The target is a plasmid stabilization system protein of the RelE/ParE family, from Leptospira. The site is a mostly helical surface, where a hydrophobic patch is bordered by acidic and basic side chains.

Target sequence: MKQSELHAEVEEDIIHAIEFYNSCRSGLGEIFFTQYLRTRSFIERFPDGTPRYRYNQDVRKIPIGDFPYSIYYLNLDDKVLILAIIHDSRRPGFWFSRFQTM

We begin with this 92-residue minibinder: SRERRERQLREFRELARDAARYFPDDPRVRAASEGVGVEGLDEGIERLREALRPIARRDPRASSLLKIARALALGVSVGDGIRIFRRLAARM

Predicted starting complex, target first:
Amino acid sequence: MKQSELHAEVEEDIIHAIEFYNSCRSGLGEIFFTQYLRTRSFIERFPDGTPRYRYNQDVRKIPIGDFPYSIYYLNLDDKVLILAIIHDSRRPGFWFSRFQTM
Amino acid sequence: SRERRERQLREFRELARDAARYFPDDPRVRAASEGVGVEGLDEGIERLREALRPIARRDPRASSLLKIARALALGVSVGDGIRIFRRLAARM
């Protein structure tokens, strides 16, 4: 089981999603947060158990439950680095600069 | 591993401290972390969850803490989740 860390911008990704879903329906942001934590648990247990990302083979992508958001992460030698948590409809590449500020 | 259990204990103590900060008048919340070491960690986490569950029905801060406690029970690294909780709670 490998520890994970968040890229500096990821906290805002998560807070934005929680606030958005709570504005849609009371309690929905809490469900999103729960699924995020469960997905993060899966990544820490099986960091190589998810598909590689089409646009960068070092990156892995996994959906957060049934939400249209995915976790993008690197499986580094000593840790998992979560780079982005982004809505599936966002254009590829808008978060790629995060590779340079890891 | 021992390092993982020690991290879990530190995270549990932070989580329990936050719970006591927001619900200081609840004796079960205050008591949840008393005397908890590595050997009693699972029971301590469960006591905290049980204390938070009735409050969570009416307070989103308790609901968030309950979810973090569940993730901690599953072995998830929750330090970042605690930071996210603190930021959301500060906006309320």

The binder meets the site mainly through its fourth and fifth helices and the loop between them. Nobody has measured binding here; every structure and outcome is a computed prediction. We compare each mutant with the parent sequence, meaning the best design up to that point.

Q: Suppose we can only afford mutants that improve predicted binding. Does R70E qualify?

A: It qualifies; predicted binding rises sharply. In helix 4, binder R70 sits close to target R38, positive beside positive. The glutamate makes no steady contact in this model, so the likely benefit is relief from that repulsion. Elsewhere, binder P60 now rests against target E30, and binder R91 against target E19. We carry R70E forward.

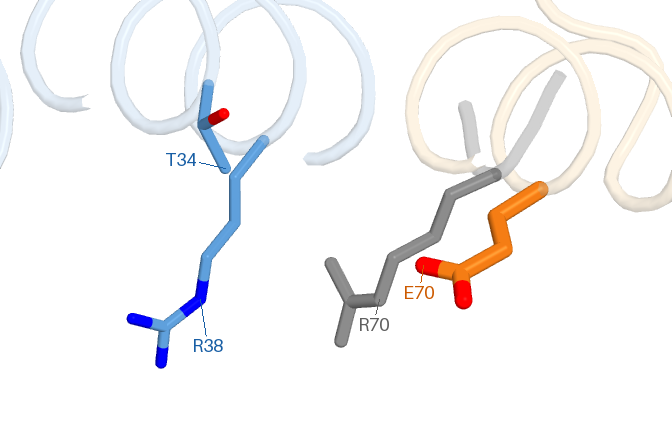
R70E near target T34 and R38, with the old side chain in gray, the new one in orange and target residues in blue. Here and below, any dashes link polar atoms that lie close in one sampled model; the description keeps to bonds found in a majority of the models.

Q: What does D80V do to the modelled binding strength?

A: Modelled strength falls steeply. Binder D80, in helix 5, lies against target L6 and forms a salt bridge with target R40. Valine still touches L6 but has no charge to offer the arginine, and the hydrogen bonds from binder S77 to target E44 disappear too. The aspartate probably anchors this polar corner, and we keep it.

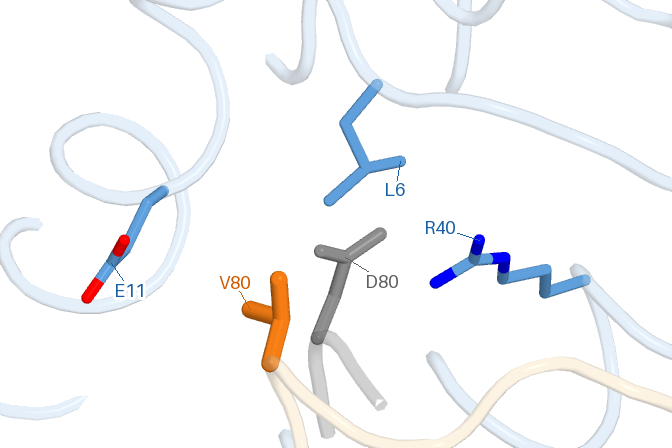
D80V with target L6, E11 and R40.

Q: Can you tell me whether S77E is expected to give the target a stronger partner than the parent sequence?

A: No, we expect a much weaker one. Binder S77, in the connecting loop, hydrogen-bonds to target E44 through both backbone and side chain. Glutamate gives up those bonds and instead touches and hydrogen-bonds to target Q3. A longer, negative side chain may be unwelcome so near the target's acidic E44. Serine stays.

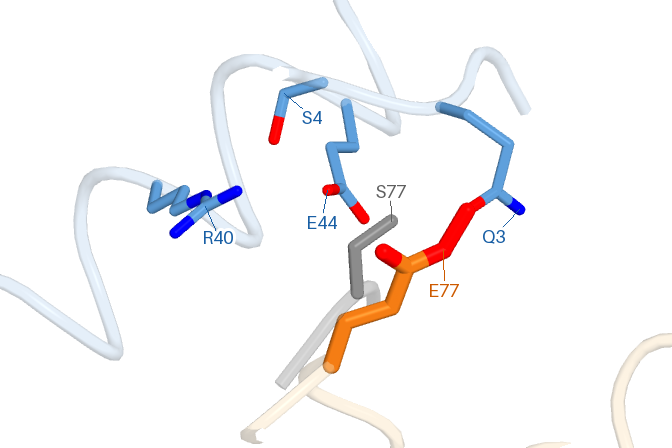
S77E with target Q3, S4, R40 and E44.

Q: If only a predicted gain earns a place, does I68V earn one?

A: It doesn't; predicted binding goes down. Both isoleucine and valine contact target F33 from helix 4, but valine is a carbon smaller. Other contacts fall away: binder P60 with target E30, binder S64 with target F33, and the close fit of binder R91 against target E19. In this parent sequence, the smaller residue may change how the binder sits. We retain I68.

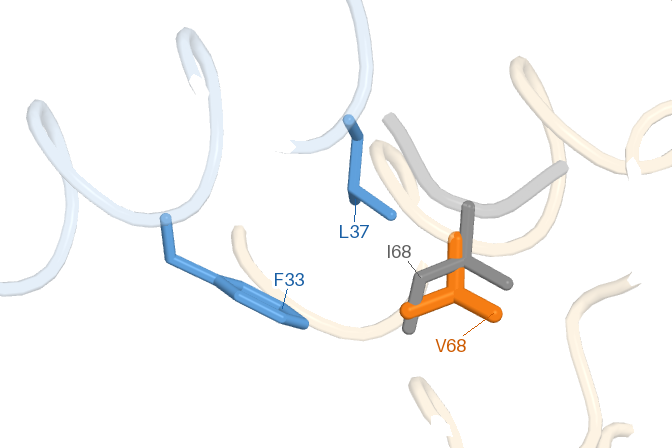
I68V beside target F33 and L37.

Q: How does L88W affect computed binding strength?

A: Computed strength decreases greatly. Binder L88, in helix 5, rests on target I18, a natural pairing of aliphatic side chains. Tryptophan lies against target E30 instead, and binder R91 loses its close fit against target E19. The ring is probably too bulky to sit as leucine does, so L88 stays.

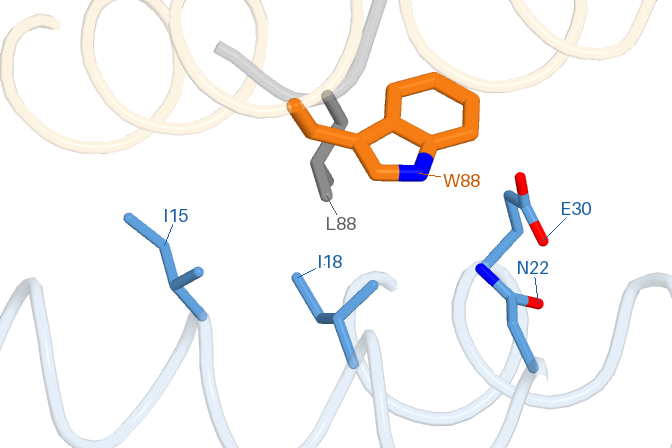
L88W among target I15, I18, N22 and E30.

Q: Would you expect K67A to make a stronger partner for the target?

A: Yes, it is predicted to be stronger. Binder K67, in helix 4, touches target T34, and so does alanine. The hydrogen bonds from binder S77 to target E44 are actually lost, so the contacts don't explain the gain. They do suggest that those bonds are dispensable, and that S77E suffers from more than their loss. The parent sequence becomes K67A/R70E.

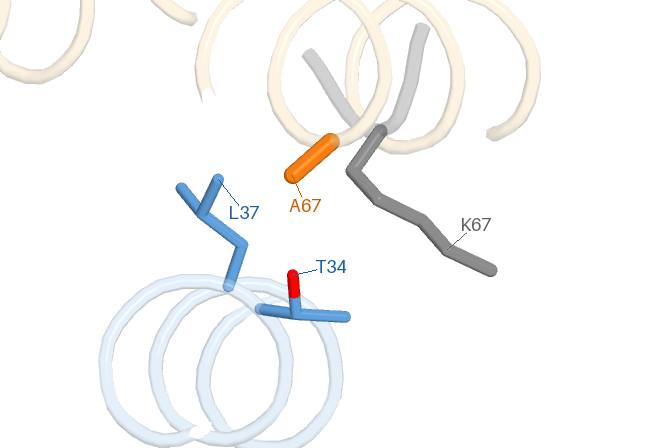
K67A beside target T34 and L37.

Q: Our budget covers only predicted improvements. Does G81V make the cut?

A: It doesn't; predicted binding is flat. Binder G81, in helix 5, only grazes target F33, whereas valine presses against it. Binder A67 also gains contact with F33, and binder L74 with target L37 and R38. However, binder P60, S64 and A67 lose contact with target E30, F33 and T34, respectively. The gains and losses seem to cancel, and we leave valine aside.

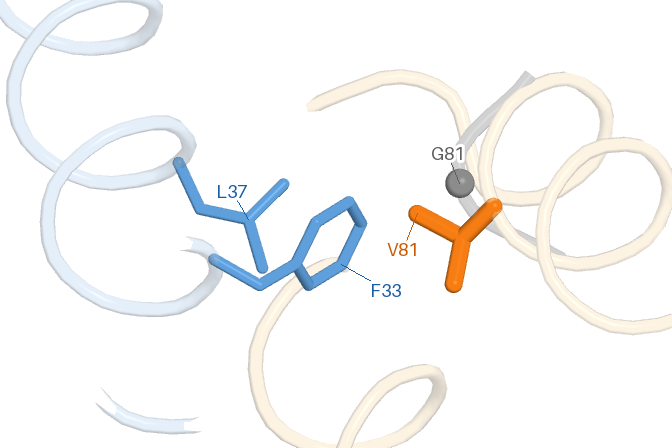
G81V with target F33 and L37.

Q: What is the impact of I84Y on predicted binding strength?

A: Predicted strength drops heavily. Binder I84 reaches from helix 5 in among target E11, I14, I15 and F33. With tyrosine, the binder cannot be placed reliably on the target, so we have no new contacts to interpret. A reasonable inference is that this largely hydrophobic pocket cannot hold a long ring with a polar tip. We keep I84.

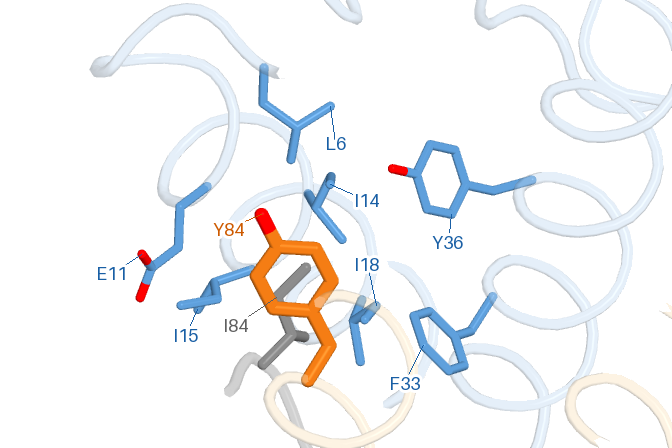
I84Y with surrounding target residues, including E11, I14, I15 and F33.

Q: Does G81A offer the target a stronger partner in the model?

A: Yes, the modelled partner is stronger. Where glycine brushes target F33, alanine brushes both F33 and L37. Such light contact may be only part of the explanation, since alanine also favors a helix more than glycine does. It may steady helix 5 without the rearrangement that comes with valine. The parent sequence is now K67A/R70E/G81A.

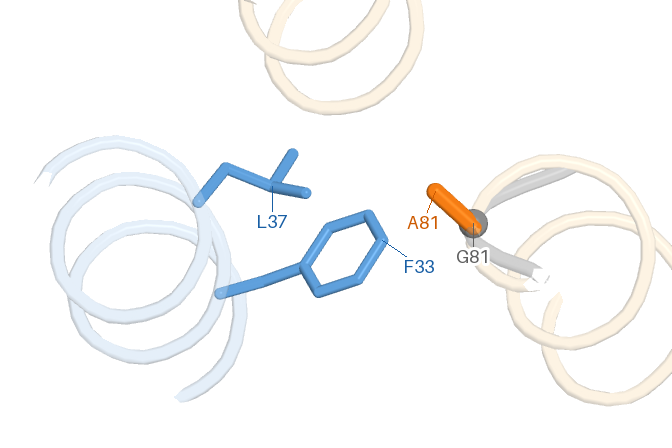
G81A with target F33 and L37.

Q: If we pay only for better predicted binding, is S63R worth buying?

A: It isn't; predicted binding stays about level. Binder S63, in helix 4, has only glancing contact with target E30. Arginine extends toward target G27, E30 and T34 but merely skims them. You might expect a salt bridge with the glutamate, yet none appears. We stay with serine.

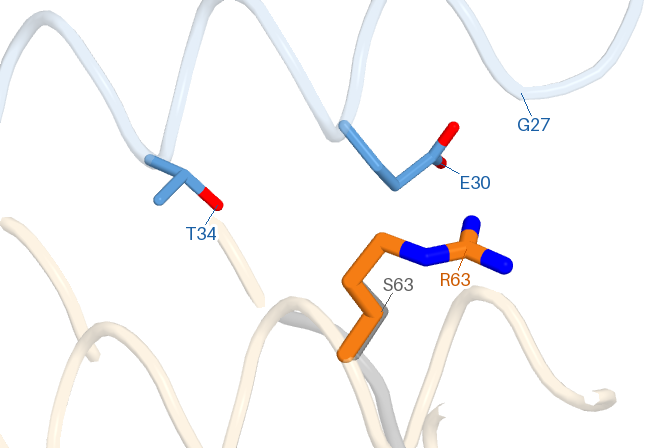
S63R near target G27, E30 and T34.

Q: What happens to computed binding strength with D80W?

A: Computed strength decreases by a wide margin. Tryptophan lies against target Y36, L37 and R40, but gives up the aspartate's contact with target L6 and its salt bridge with R40. A small and a large hydrophobic replacement have now both fared badly, which points to the charge pair as the important feature. D80 remains.

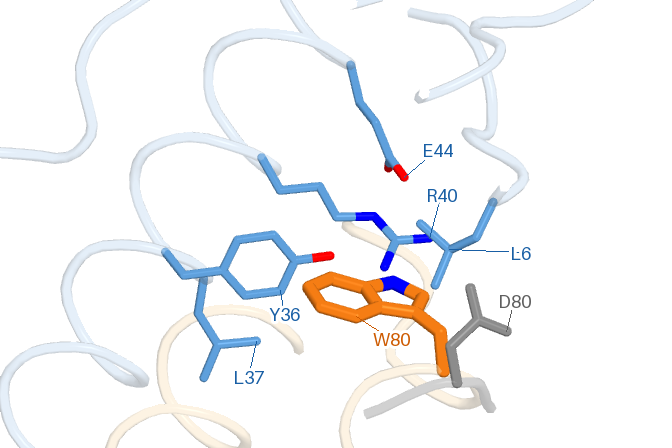
D80W among target L6, Y36, L37, R40 and E44.

Q: Is E70D predicted to be a stronger partner than the parent sequence?

A: No, the prediction is a roughly equivalent one. In the current parent sequence, binder E70 forms a salt bridge with target R38, while the shorter aspartate holds no lasting contact. Losing the bridge costs little, which supports the idea that R70E helps mainly by removing a positive charge. We keep E70.

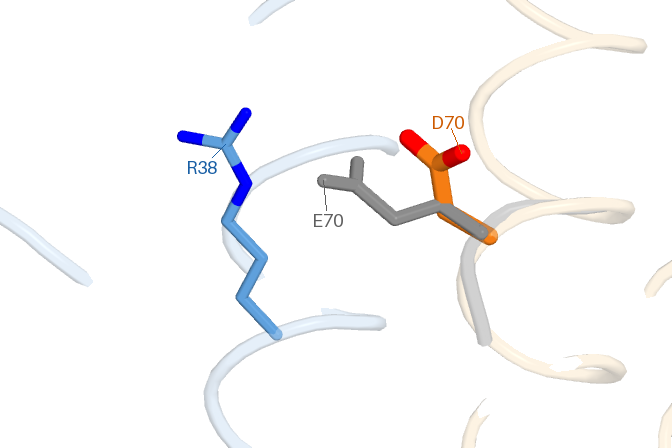
E70D near target R38.

Q: Now try I68V on the K67A/R70E/G81A parent sequence. Does it qualify as a predicted improvement?

A: It doesn't; this time predicted binding is essentially flat. Valine again preserves the contact with target F33, but now no losses appear elsewhere. Perhaps the alanines at binder positions 67 and 81 make the interface more tolerant, though we cannot separate their roles. The cost of a replacement can depend on the sequence around it. I68 stays.

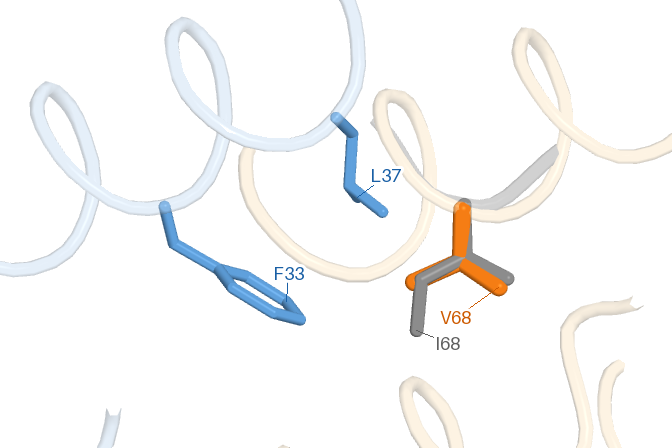
I68V with target F33 and L37.

Q: How does modelled binding strength respond to G75E?

A: Modelled strength is largely unaffected. Binder G75, in the connecting loop, is just within reach of target M1 and E44. Glutamate keeps those faint contacts and adds an equally faint one with target Q3. It seems to find nothing firm to hold, and the parent sequence is unchanged.

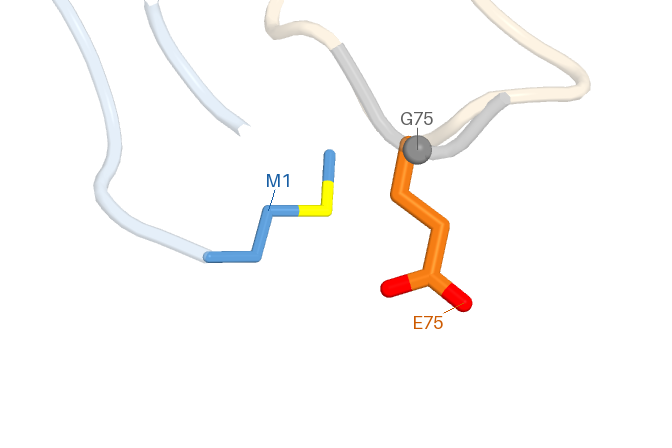
G75E near target M1.

Q: Should we expect the target to find a stronger partner in R7L?

A: No, we expect a comparable one. Binder R7, over in helix 1, hydrogen-bonds to target Q3. Leucine cannot make that bond and finds no steady contact of its own. The bond presumably contributes little, as is common when water can take the place of a polar partner. We retain R7.

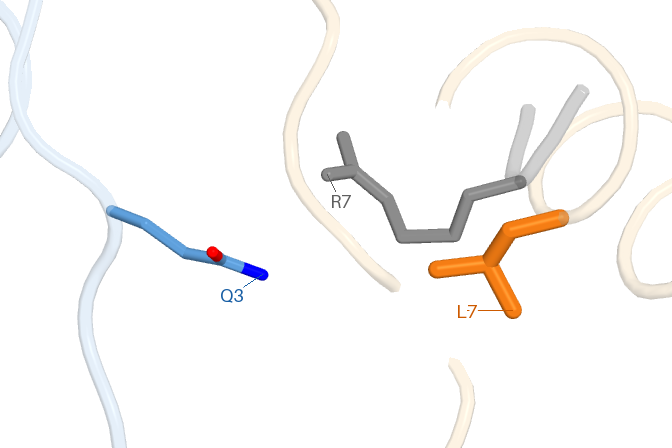
R7L near target Q3.

Q: With the same rule of predicted gains only, does L88W earn a place in the current parent sequence?

A: It doesn't; predicted binding goes down, though the drop is less severe than before. Here binder L88 contacts target I15 and I18. Tryptophan keeps I18 but trades I15 for target E30, and the salt bridge from binder E70 to target R38 is lost. In both settings, the large ring appears to suit this hydrophobic surface less well than leucine, which we keep.

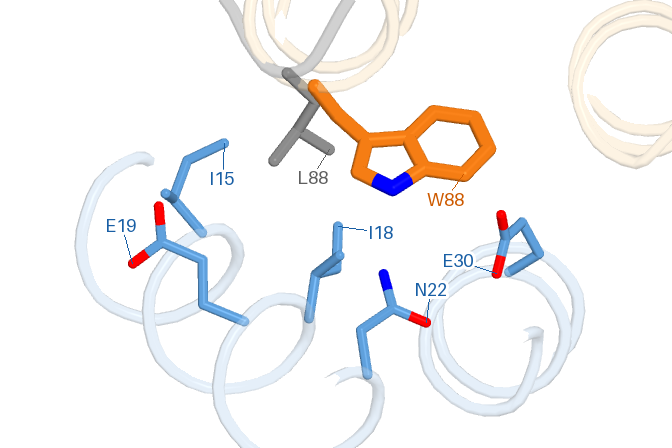
L88W among target I15, I18, E19, N22 and E30.

Q: What effect does S64L have on predicted binding strength?

A: Predicted strength increases. Binder S64, in helix 4, already touches target F33, and leucine spans both F33 and E30. Nearby, binder S63 settles against target E30, and binder A67 against target F33. Leucine favors helices and probably covers the aromatic ring better than a small polar side chain can. We carry S64L forward.

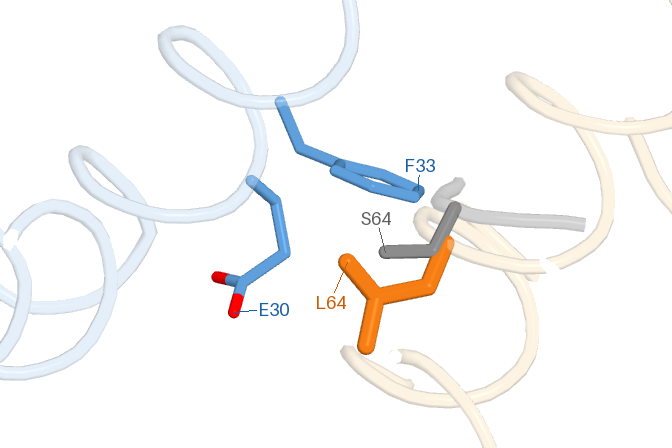
S64L beside target E30 and F33.

The best design of the series is S64L/K67A/R70E/G81A. It ranks far above the start in predicted binding, and its interface is modelled with confidence.

Final sequence: SRERRERQLREFRELARDAARYFPDDPRVRAASEGVGVEGLDEGIERLREALRPIARRDPRASLLLAIAEALALGVSVGDAIRIFRRLAARM

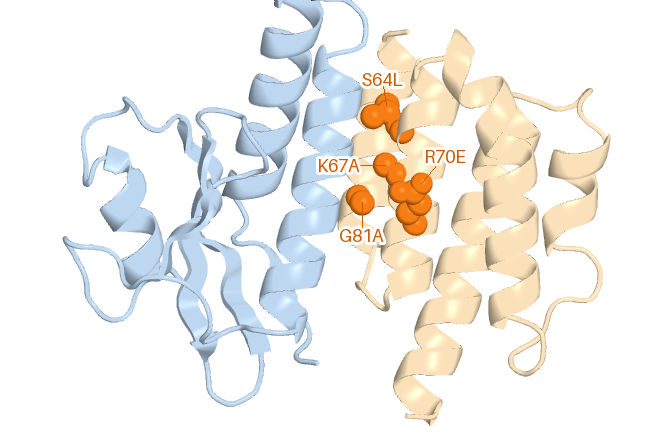
The whole final complex, with the target in pale blue, the binder in pale orange and the side chains that differ from the start as orange spheres.

So what does this target want from a binder? The predictions favor aliphatic side chains of the appropriate size over its hydrophobic patch. On helix 4, binder L64, A67 and I68 gather around target F33, and binder A71 meets target L37. On helix 5, binder I84 fits among target I14, I15 and F33, binder L88 covers target I18, and alanine does better at binder position 81 than glycine or valine.

Around that patch, the predictions favor complementary charges: aspartate at binder position 80 for target R40, and either acidic residue at binder position 70 near target R38. Binder R83, R87 and R91 pair with the acidic stretch of target E11, E12 and E19, although no mutant tests them. The replacements tried at binder positions 7, 63 and 75 make little difference. In the binder, the predictions advise against arginine at 70, glutamate at 77, hydrophobic replacements at 80, and large aromatic rings at 84 or 88.